# Reading an antibody interface on a PadR-like regulator

The target is a PadR-like family transcriptional regulator from Actinomycetota: MTNEDRRPVWLRGVLDFCLLALLADGEAYGYELARRLEEHGLGTVPGGSLYPALLRREKLGHLRAEWRAGEGGPGRKYYAITPTGRAALEREAVAWRGFAAGVEATITGVAAR

The binder is an antibody Fv, which starts as: VH: EVQLQQSGPELVKPGASVKISCKASGYISTSQTMHWVKQSHGKSLEWVGYTALVSGYTGYNQKFKSKATLTLDNSSRTAYMELRSLTSEDSAVYYCVRFNRGDSRGAGFYWGQGTTLTVSS VL: DIKMTQSPSSMYASLGERVTITCKASQGVDGELSWFQQKPGKSPKTLIYRASNLKDGVPSRFSGSGSGQDYSLTISSLEYEDMGIYYCLQDYEFPLTFGAGTKLELK

This is the structural model for those sequences.
Amino acid sequence: MTNEDRRPVWLRGVLDFCLLALLADGEAYGYELARRLEEHGLGTVPGGSLYPALLRREKLGHLRAEWRAGEGGPGRKYYAITPTGRAALEREAVAWRGFAAGVEATITGVAAR
Amino acid sequence: EVQLQQSGPELVKPGASVKISCKASGYISTSQTMHWVKQSHGKSLEWVGYTALVSGYTGYNQKFKSKATLTLDNSSRTAYMELRSLTSEDSAVYYCVRFNRGDSRGAGFYWGQGTTLTVSS
Amino acid sequence: DIKMTQSPSSMYASLGERVTITCKASQGVDGELSWFQQKPGKSPKTLIYRASNLKDGVPSRFSGSGSGQDYSLTISSLEYEDMGIYYCLQDYEFPLTFGAGTKLELK
């Protein structure tokens, strides 16, 4: 319970990649995606970070959005990954695993546990 | 299609620990979490915490953080809740509850059958 | 923590009657609310998820509605098997929190 949580800083560079990965498992709305990120331990993602990240991937053609009315509940904007997005996700996942391994290697001597 | 099988009833003495299991069958994905809920005296429901079913990441209700340890064995598809330093206040029915976000088949909460814990001196 | 207030705490109703149970959150939960039914000695069963979605296998006489802080569960025509305790739950933010329950009894 401190102001020392570094997760927002680290997540800044990879948020849109994580959102694309979540959408590969099925379509979702923005708040649902934010909750799924938190459930994976990535911390609370504010709307001011979430929606610009989704927009960037939409502009690249990696995902599409559709508004759906609610039946007795609120309407929601749903996002779905496109074939172009799946191809990008596959390439980026390979690159990310290499990068993450590099980060882990770099910090091994600092907190070898 | 989602089925949860919890371990059987437990009768234990104060001060002991107990480990309750919850085996999940059916499809498991990154969108699914396993939650634990305490029901005291047949009425009050309290959320203990959760485990993400693929990653094993675990989050706790702060009220239970010193009492419960949540773990996952992916190879057996079994989630565990260990309760330690038991007192009579820990006597309750404990549920595992599988949660799937979204609109896909299997969305929502799916409840296990419950495990009755009795802590008796 | 988001407090969930259910009303009424208990009620009597006749077969065929329209029944409405309410749940008020201490802050908006944007439709991230579920309804459960629990019969004596049994585990809860999910009726409604995300405010208004009827779970597969739940009779169509059950419906949910609401937004923001105010949600309701409606049984259009009460049947004998609908007796039990009804709970709401918000999954808008951690910790997840439940209402205290509404006991529904036959008149």

The site centers on a helical stretch of the target carrying Y31, E32, R35, R36, E38, E39 and H40. Around it lie D25, the loop residue Y29, the strand residues R76 and Y78, and a loop from E71 to P74. Residues labelled VH or VL belong to the antibody, numbered sequentially along each chain; the others belong to the target.

Every structure here, and every verdict on whether binding rises, falls or holds, is computed rather than measured. Each step is compared with the working design, the best one so far.

## CDR-H3 and the neighboring VL loops

Step 1 makes two VH replacements: F to R at position 99 and R to Y at position 101. F99 only grazes E39, while R101 lies against E32, R35, R36 and E39, forming a salt bridge with E39. The pair is predicted to improve binding and enters the working design. VH Y101 packs against E32, R36 and E39 and hydrogen-bonds to E39, while VH R99 takes over the salt bridge, despite nearby R35. A neutral ring plausibly suits this patch of mixed charges, though either replacement could be responsible.

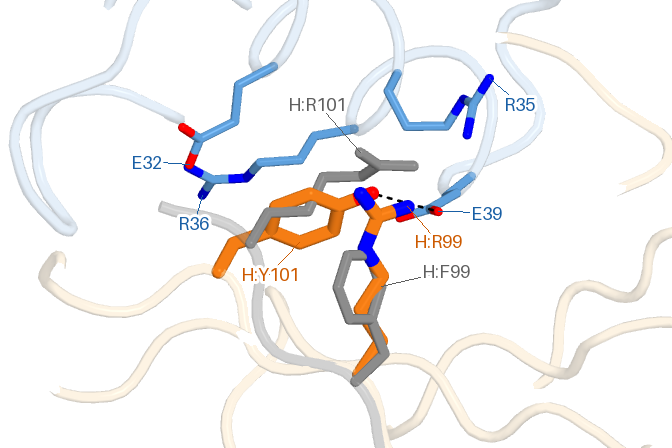
VH R101Y and F99R beside E32, R35, R36 and E39, with old side chains gray, new ones orange and target residues blue. Each close-up shows one of several predicted models, with close polar atoms joined by dashes; only those that persist from model to model count as bonds in the text.

Step 2 changes G to N at VH position 102, where glycine has no stable contact. This is predicted to improve binding, and it is kept. VH N102 hydrogen-bonds to the backbone of D25, and VH Y27, S29 and S31 also gain hydrogen bonds to that residue. The added amide seems to help settle CDR-H1 against the target.

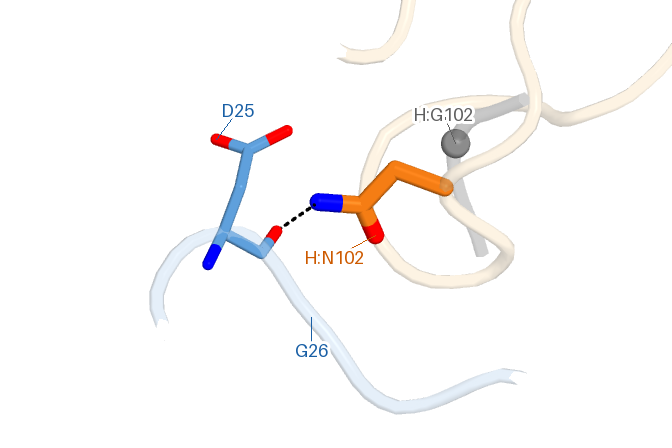
VH G102N beside target D25 and G26.

Step 3 combines R to S at VH position 99, G to L at VL position 31 and Y to R at VL position 92. The arginine pairs with E39, the glycine backbone bonds to R76, and the tyrosine rests on Y31 with a backbone bond to R35. The set is predicted to impair binding severely, leaving no reliable pose. Losing a salt bridge or bringing positive charge near R35 could contribute, but the causes cannot be separated.

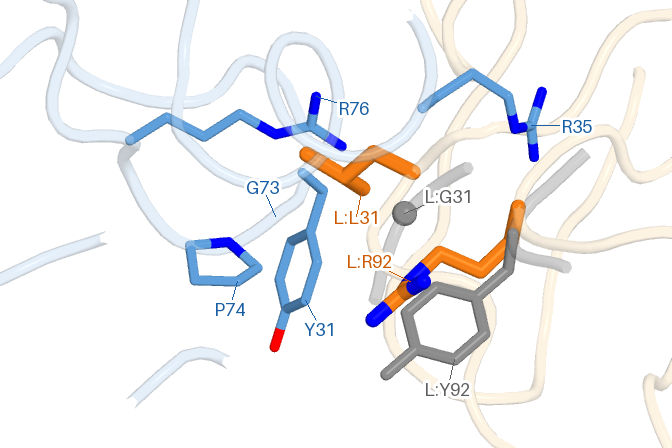
VL Y92R and G31L with target Y31, R35, G73, P74 and R76.

Step 4 changes Y to L at VH position 101 and Y to V at VL position 92, the rings lying on the E32 to E39 stretch and on Y31, respectively. Together they are predicted to impair binding greatly. VL V92 keeps its contacts, but VH L101 touches only E32 and R36, and VL loses bonds to R76 and G73. Smaller, nonpolar side chains probably cover this surface less well.

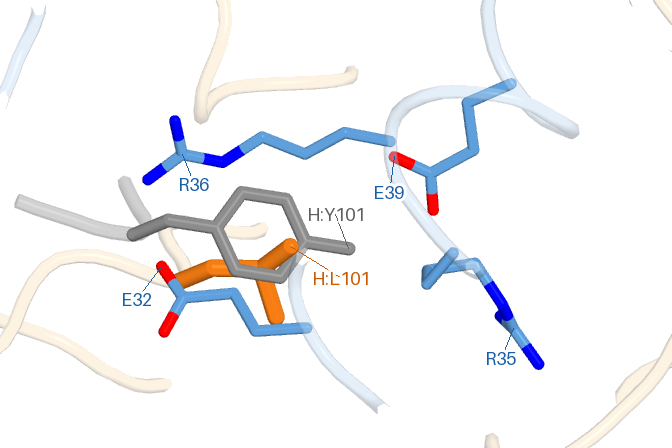
VH Y101L against target E32, R35, R36 and E39.

Step 5 tries D to R at VH position 103, where aspartate just brushes Y78. Predicted binding is essentially unchanged, so aspartate stays. VH R103 forms a salt bridge with E32 and hydrogen-bonds to Y78 and the E27 backbone. VL D30 gains a salt bridge to R76, but VL backbone-directed bonds with R76 and G73 disappear, perhaps cancelling the gains.

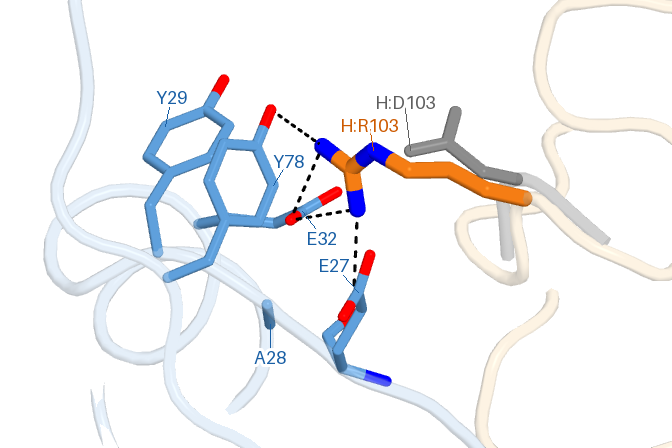
VH D103R among target E27, A28, Y29, E32 and Y78.

## CDR-H1 and position 50 of each chain

Step 6 brings Y to N at VH position 27, R to S at VH position 99 and R to H at VL position 50. The old residues respectively bond to D25, pair with E39, and pair with E32 while lying on Y29. This combination is predicted to impair binding sharply, and no dependable pose emerges. Removing two arginines that face glutamates is a plausible cause.

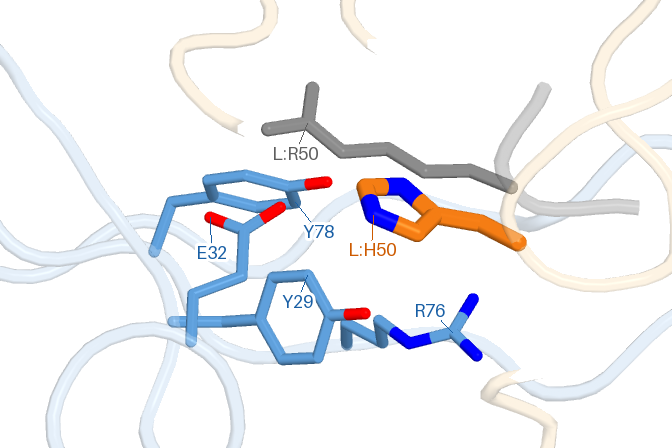
VL R50H near target Y29, E32, R76 and Y78.

Step 7 replaces two VH tyrosines: Y to R at position 27 and Y to L at position 50. The first bonds to D25; the second packs on E39 and bonds to its backbone. The result is predicted to impair binding heavily. VH R27 finds no lasting partner, VH L50 hardly reaches E39, and CDR-H1 loses further contacts with D25 and H40. Apparently a positive charge alone does not secure D25.

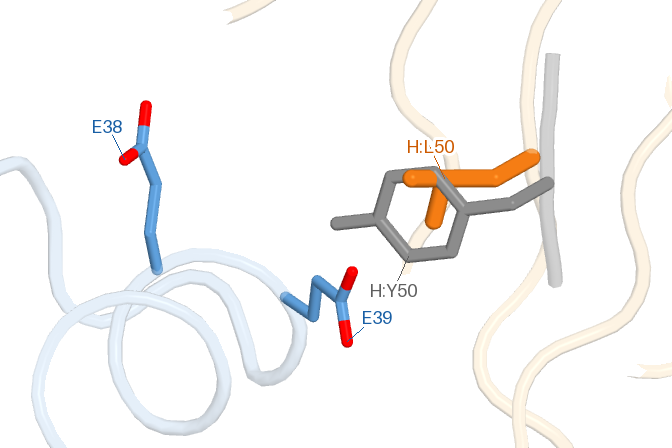
VH Y50L beside target E38 and E39.

Step 8 changes three in VH: Y to K at position 27, Y to H at position 50 and Y to S at position 101. These tyrosines touch D25, E39 and the E32 to E39 stretch, respectively. The trio is predicted to impair binding. VH H50 preserves the E39 contacts, but VH K27 lets go of D25, and VH S101 bonds to E32 and R36 without reaching E39. The new polar contacts seem insufficient to replace what is lost.

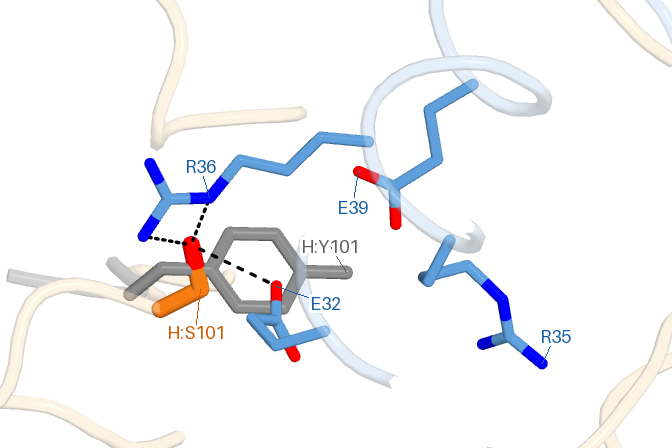
VH Y101S with target E32, R35, R36 and E39.

Step 9 makes T to I at VH position 30 and S to T at VH position 55. The threonine rests on H40, and the serine skims it. Binding is predicted to hold about level, and neither is adopted. VH I30 now reaches L22 and D25 as well, and VH T55 hydrogen-bonds to H40. Why the extra contacts bring no gain is unclear.

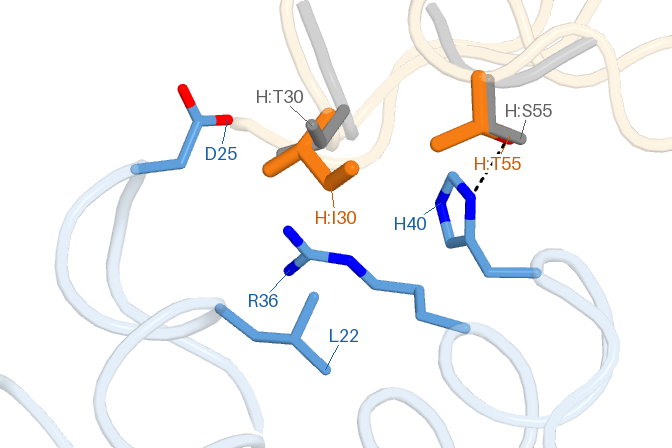
VH T30I and S55T around target L22, D25, R36 and H40.

## The target helix and its flanking loop

Step 10 has three VL replacements: N to E at position 53, E to D at position 93 and F to W at position 94. N53 has no steady partner, E93 grazes R35, and F94 lies across R35, E38 and E39. The group is predicted to improve binding, so all three join the working design. VL W94 keeps that packing and adds a hydrogen bond to E38, which phenylalanine cannot donate. That is a likely contributor, since VL E53 and D93 make only glancing contacts, but it is not tested alone.

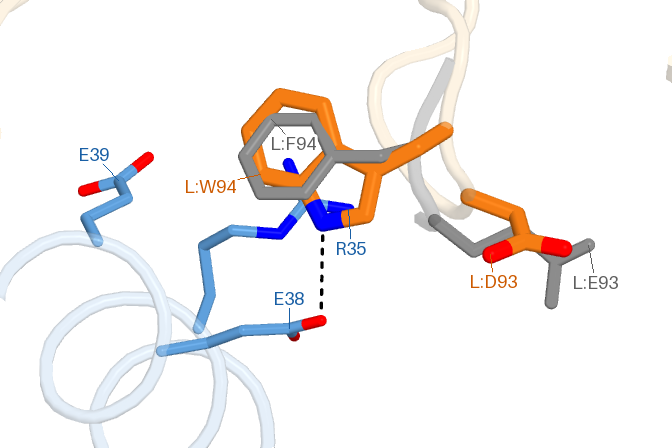
VL F94W and E93D beside target R35, E38 and E39.

Step 11 alters VH with S to N at position 29, T to P at position 33 and S to R at position 55. The serines now hydrogen-bond to D25 and H40, respectively, and the threonine packs on E39. These are predicted to impair binding drastically, with no trustworthy pose. Proline may distort CDR-H1, or the larger side chains may not fit.

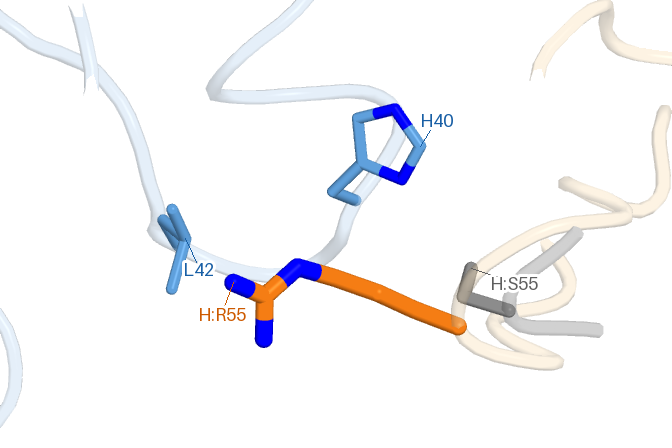
VH S55R near target H40 and L42, with the variant laid onto the earlier design's pose.

Step 12 combines Y to R at VH position 101, K to M at VL position 55 and W to F at VL position 94. The tyrosine bonds to E39, the tryptophan to E38, and the lysine has no regular contact. The combination is predicted to impair binding. VH R101 pairs with E39 but sits near R35, VL F94 loses the E38 bond, and VL M55 stays out of contact. This supports the earlier gains without separating them.

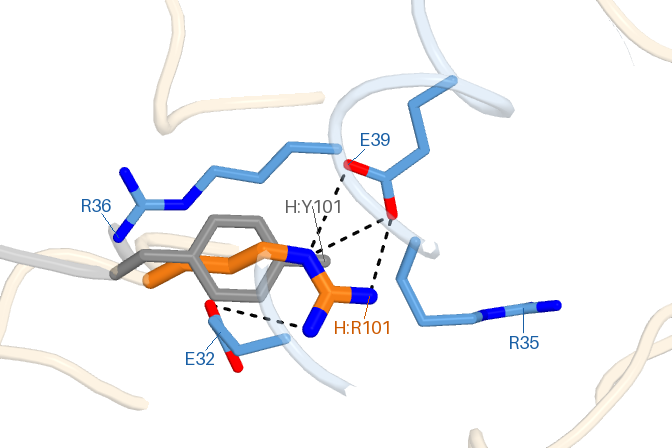
VH Y101R facing target E32, R35, R36 and E39.

Step 13 tries Y to N at VH position 57, G to V at VL position 31 and S to Y at VL position 52. The tyrosine covers H40 and G41, the glycine backbone bonds to R76, and the serine bonds to the E71 backbone. Collectively, they are predicted to impair binding. VH N57 finds E39 and H40, while VL V31 and Y52 press on the G72 to P74 loop. VL S65 and G66 lose G72, suggesting that the added bulk displaces this loop.

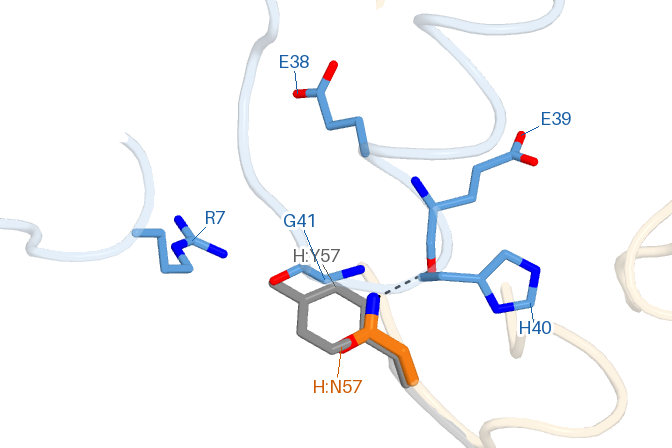
VH Y57N with target R7, E38, E39, H40 and G41.

## Around E39 and Y29

Step 14 pairs Y to K at VH position 50 with D to L at VL position 30. The tyrosine holds E39, and the aspartate's backbone bonds to R76. The pair is predicted to impair binding badly, and no convincing pose remains. Losing both a ring on E39 and a negative charge near R76 may explain it.

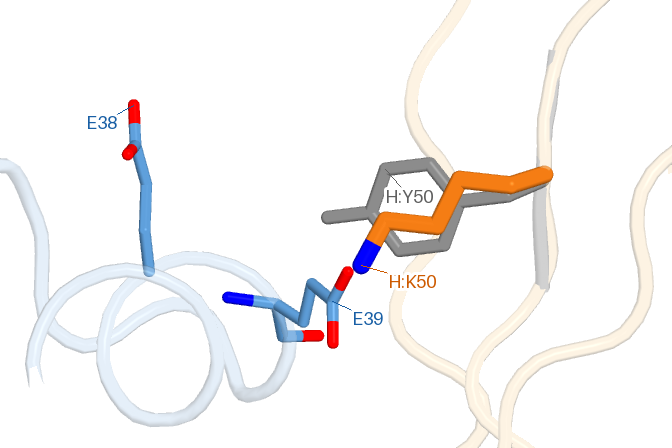
VH Y50K near target E38 and E39, with the variant laid onto the earlier design's pose.

Step 15 introduces T to P at VH position 33, Y to R at VH position 101 and W to Y at VL position 94. All three old residues pack on E39. The set is predicted to impair binding by a wide margin. All three new ones still touch E39, but VH R101 sits near both R35 and R36, the bond to E38 is gone, and VH T30, S31 and Y50 lose contacts. Charge repulsion and a strained CDR-H1 are both plausible.

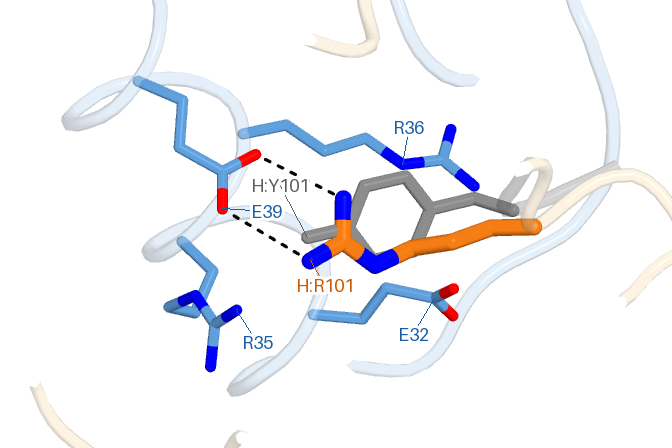
VH Y101R among target E32, R35, R36 and E39.

Step 16 changes only Y to W at VH position 50, which packs on E39 and bonds to its backbone. The replacement is predicted to impair binding. VH W50 makes the same contacts, so they do not explain the loss; the larger ring may fit less comfortably.

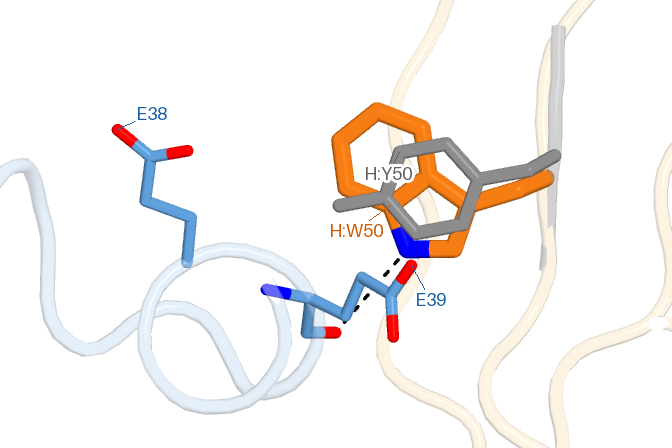
VH Y50W beside target E38 and E39.

Step 17 makes R to P at VL position 50, where arginine lies on Y29 and pairs with E32. On its own, this is predicted to impair binding strongly. VL P50 only brushes Y29 and R76, and distant CDR-H1 loses contacts with D25 and H40. The arginine appears to anchor the whole pose, although proline may also bend its loop.

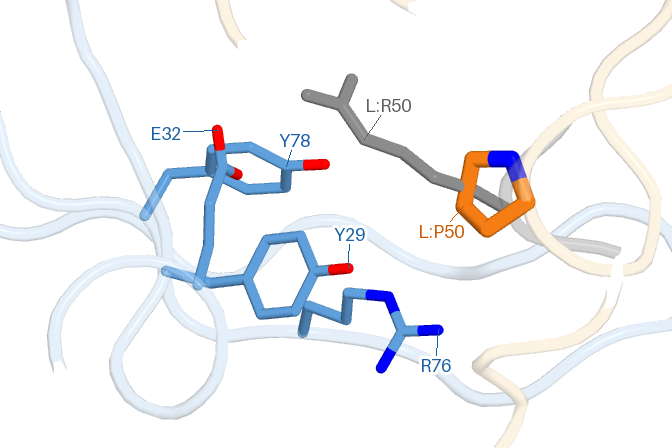
VL R50P near target Y29, E32, R76 and Y78.

## What the target wants

The best design carries the replacements from steps 1, 2 and 10, and is predicted to bind far better than the start: VH: EVQLQQSGPELVKPGASVKISCKASGYISTSQTMHWVKQSHGKSLEWVGYTALVSGYTGYNQKFKSKATLTLDNSSRTAYMELRSLTSEDSAVYYCVRRNYNDSRGAGFYWGQGTTLTVSS VL: DIKMTQSPSSMYASLGERVTITCKASQGVDGELSWFQQKPGKSPKTLIYRASELKDGVPSRFSGSGSGQDYSLTISSLEYEDMGIYYCLQDYDWPLTFGAGTKLELK

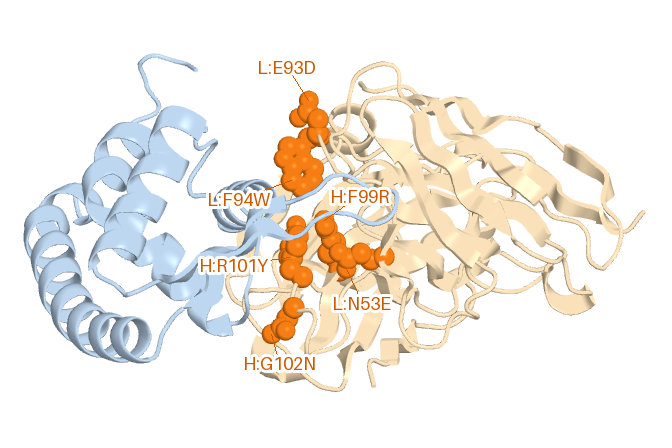
The whole final complex, with the target pale blue, the binder pale orange and side chains that differ from the start as orange spheres.

Along the helix, the predictions favor aromatic side chains, especially those that also hydrogen-bond: tyrosines at VH 50 and 101 on E39, tryptophan at VL 94 on E38, and tyrosine at VL 92 on Y31. VH R99 accompanies these, though its salt bridge is not steady. Around D25 and H40, they favor neutral polar groups, supplied by VH Y27, S29, T30, S31, S55 and N102.

Charge is favored where it finds a partner: VL R50 with target E32, and VL E32 with target R76. Beside the E71 to P74 loop, small residues at VL 31 and 52 look preferable.

The predictions argue against replacing either position 50, putting proline in the contacting loops, or crowding R35 and R36 with more positive charge. Much of this evidence comes from grouped replacements, and extra contacts alone do not guarantee better predicted binding.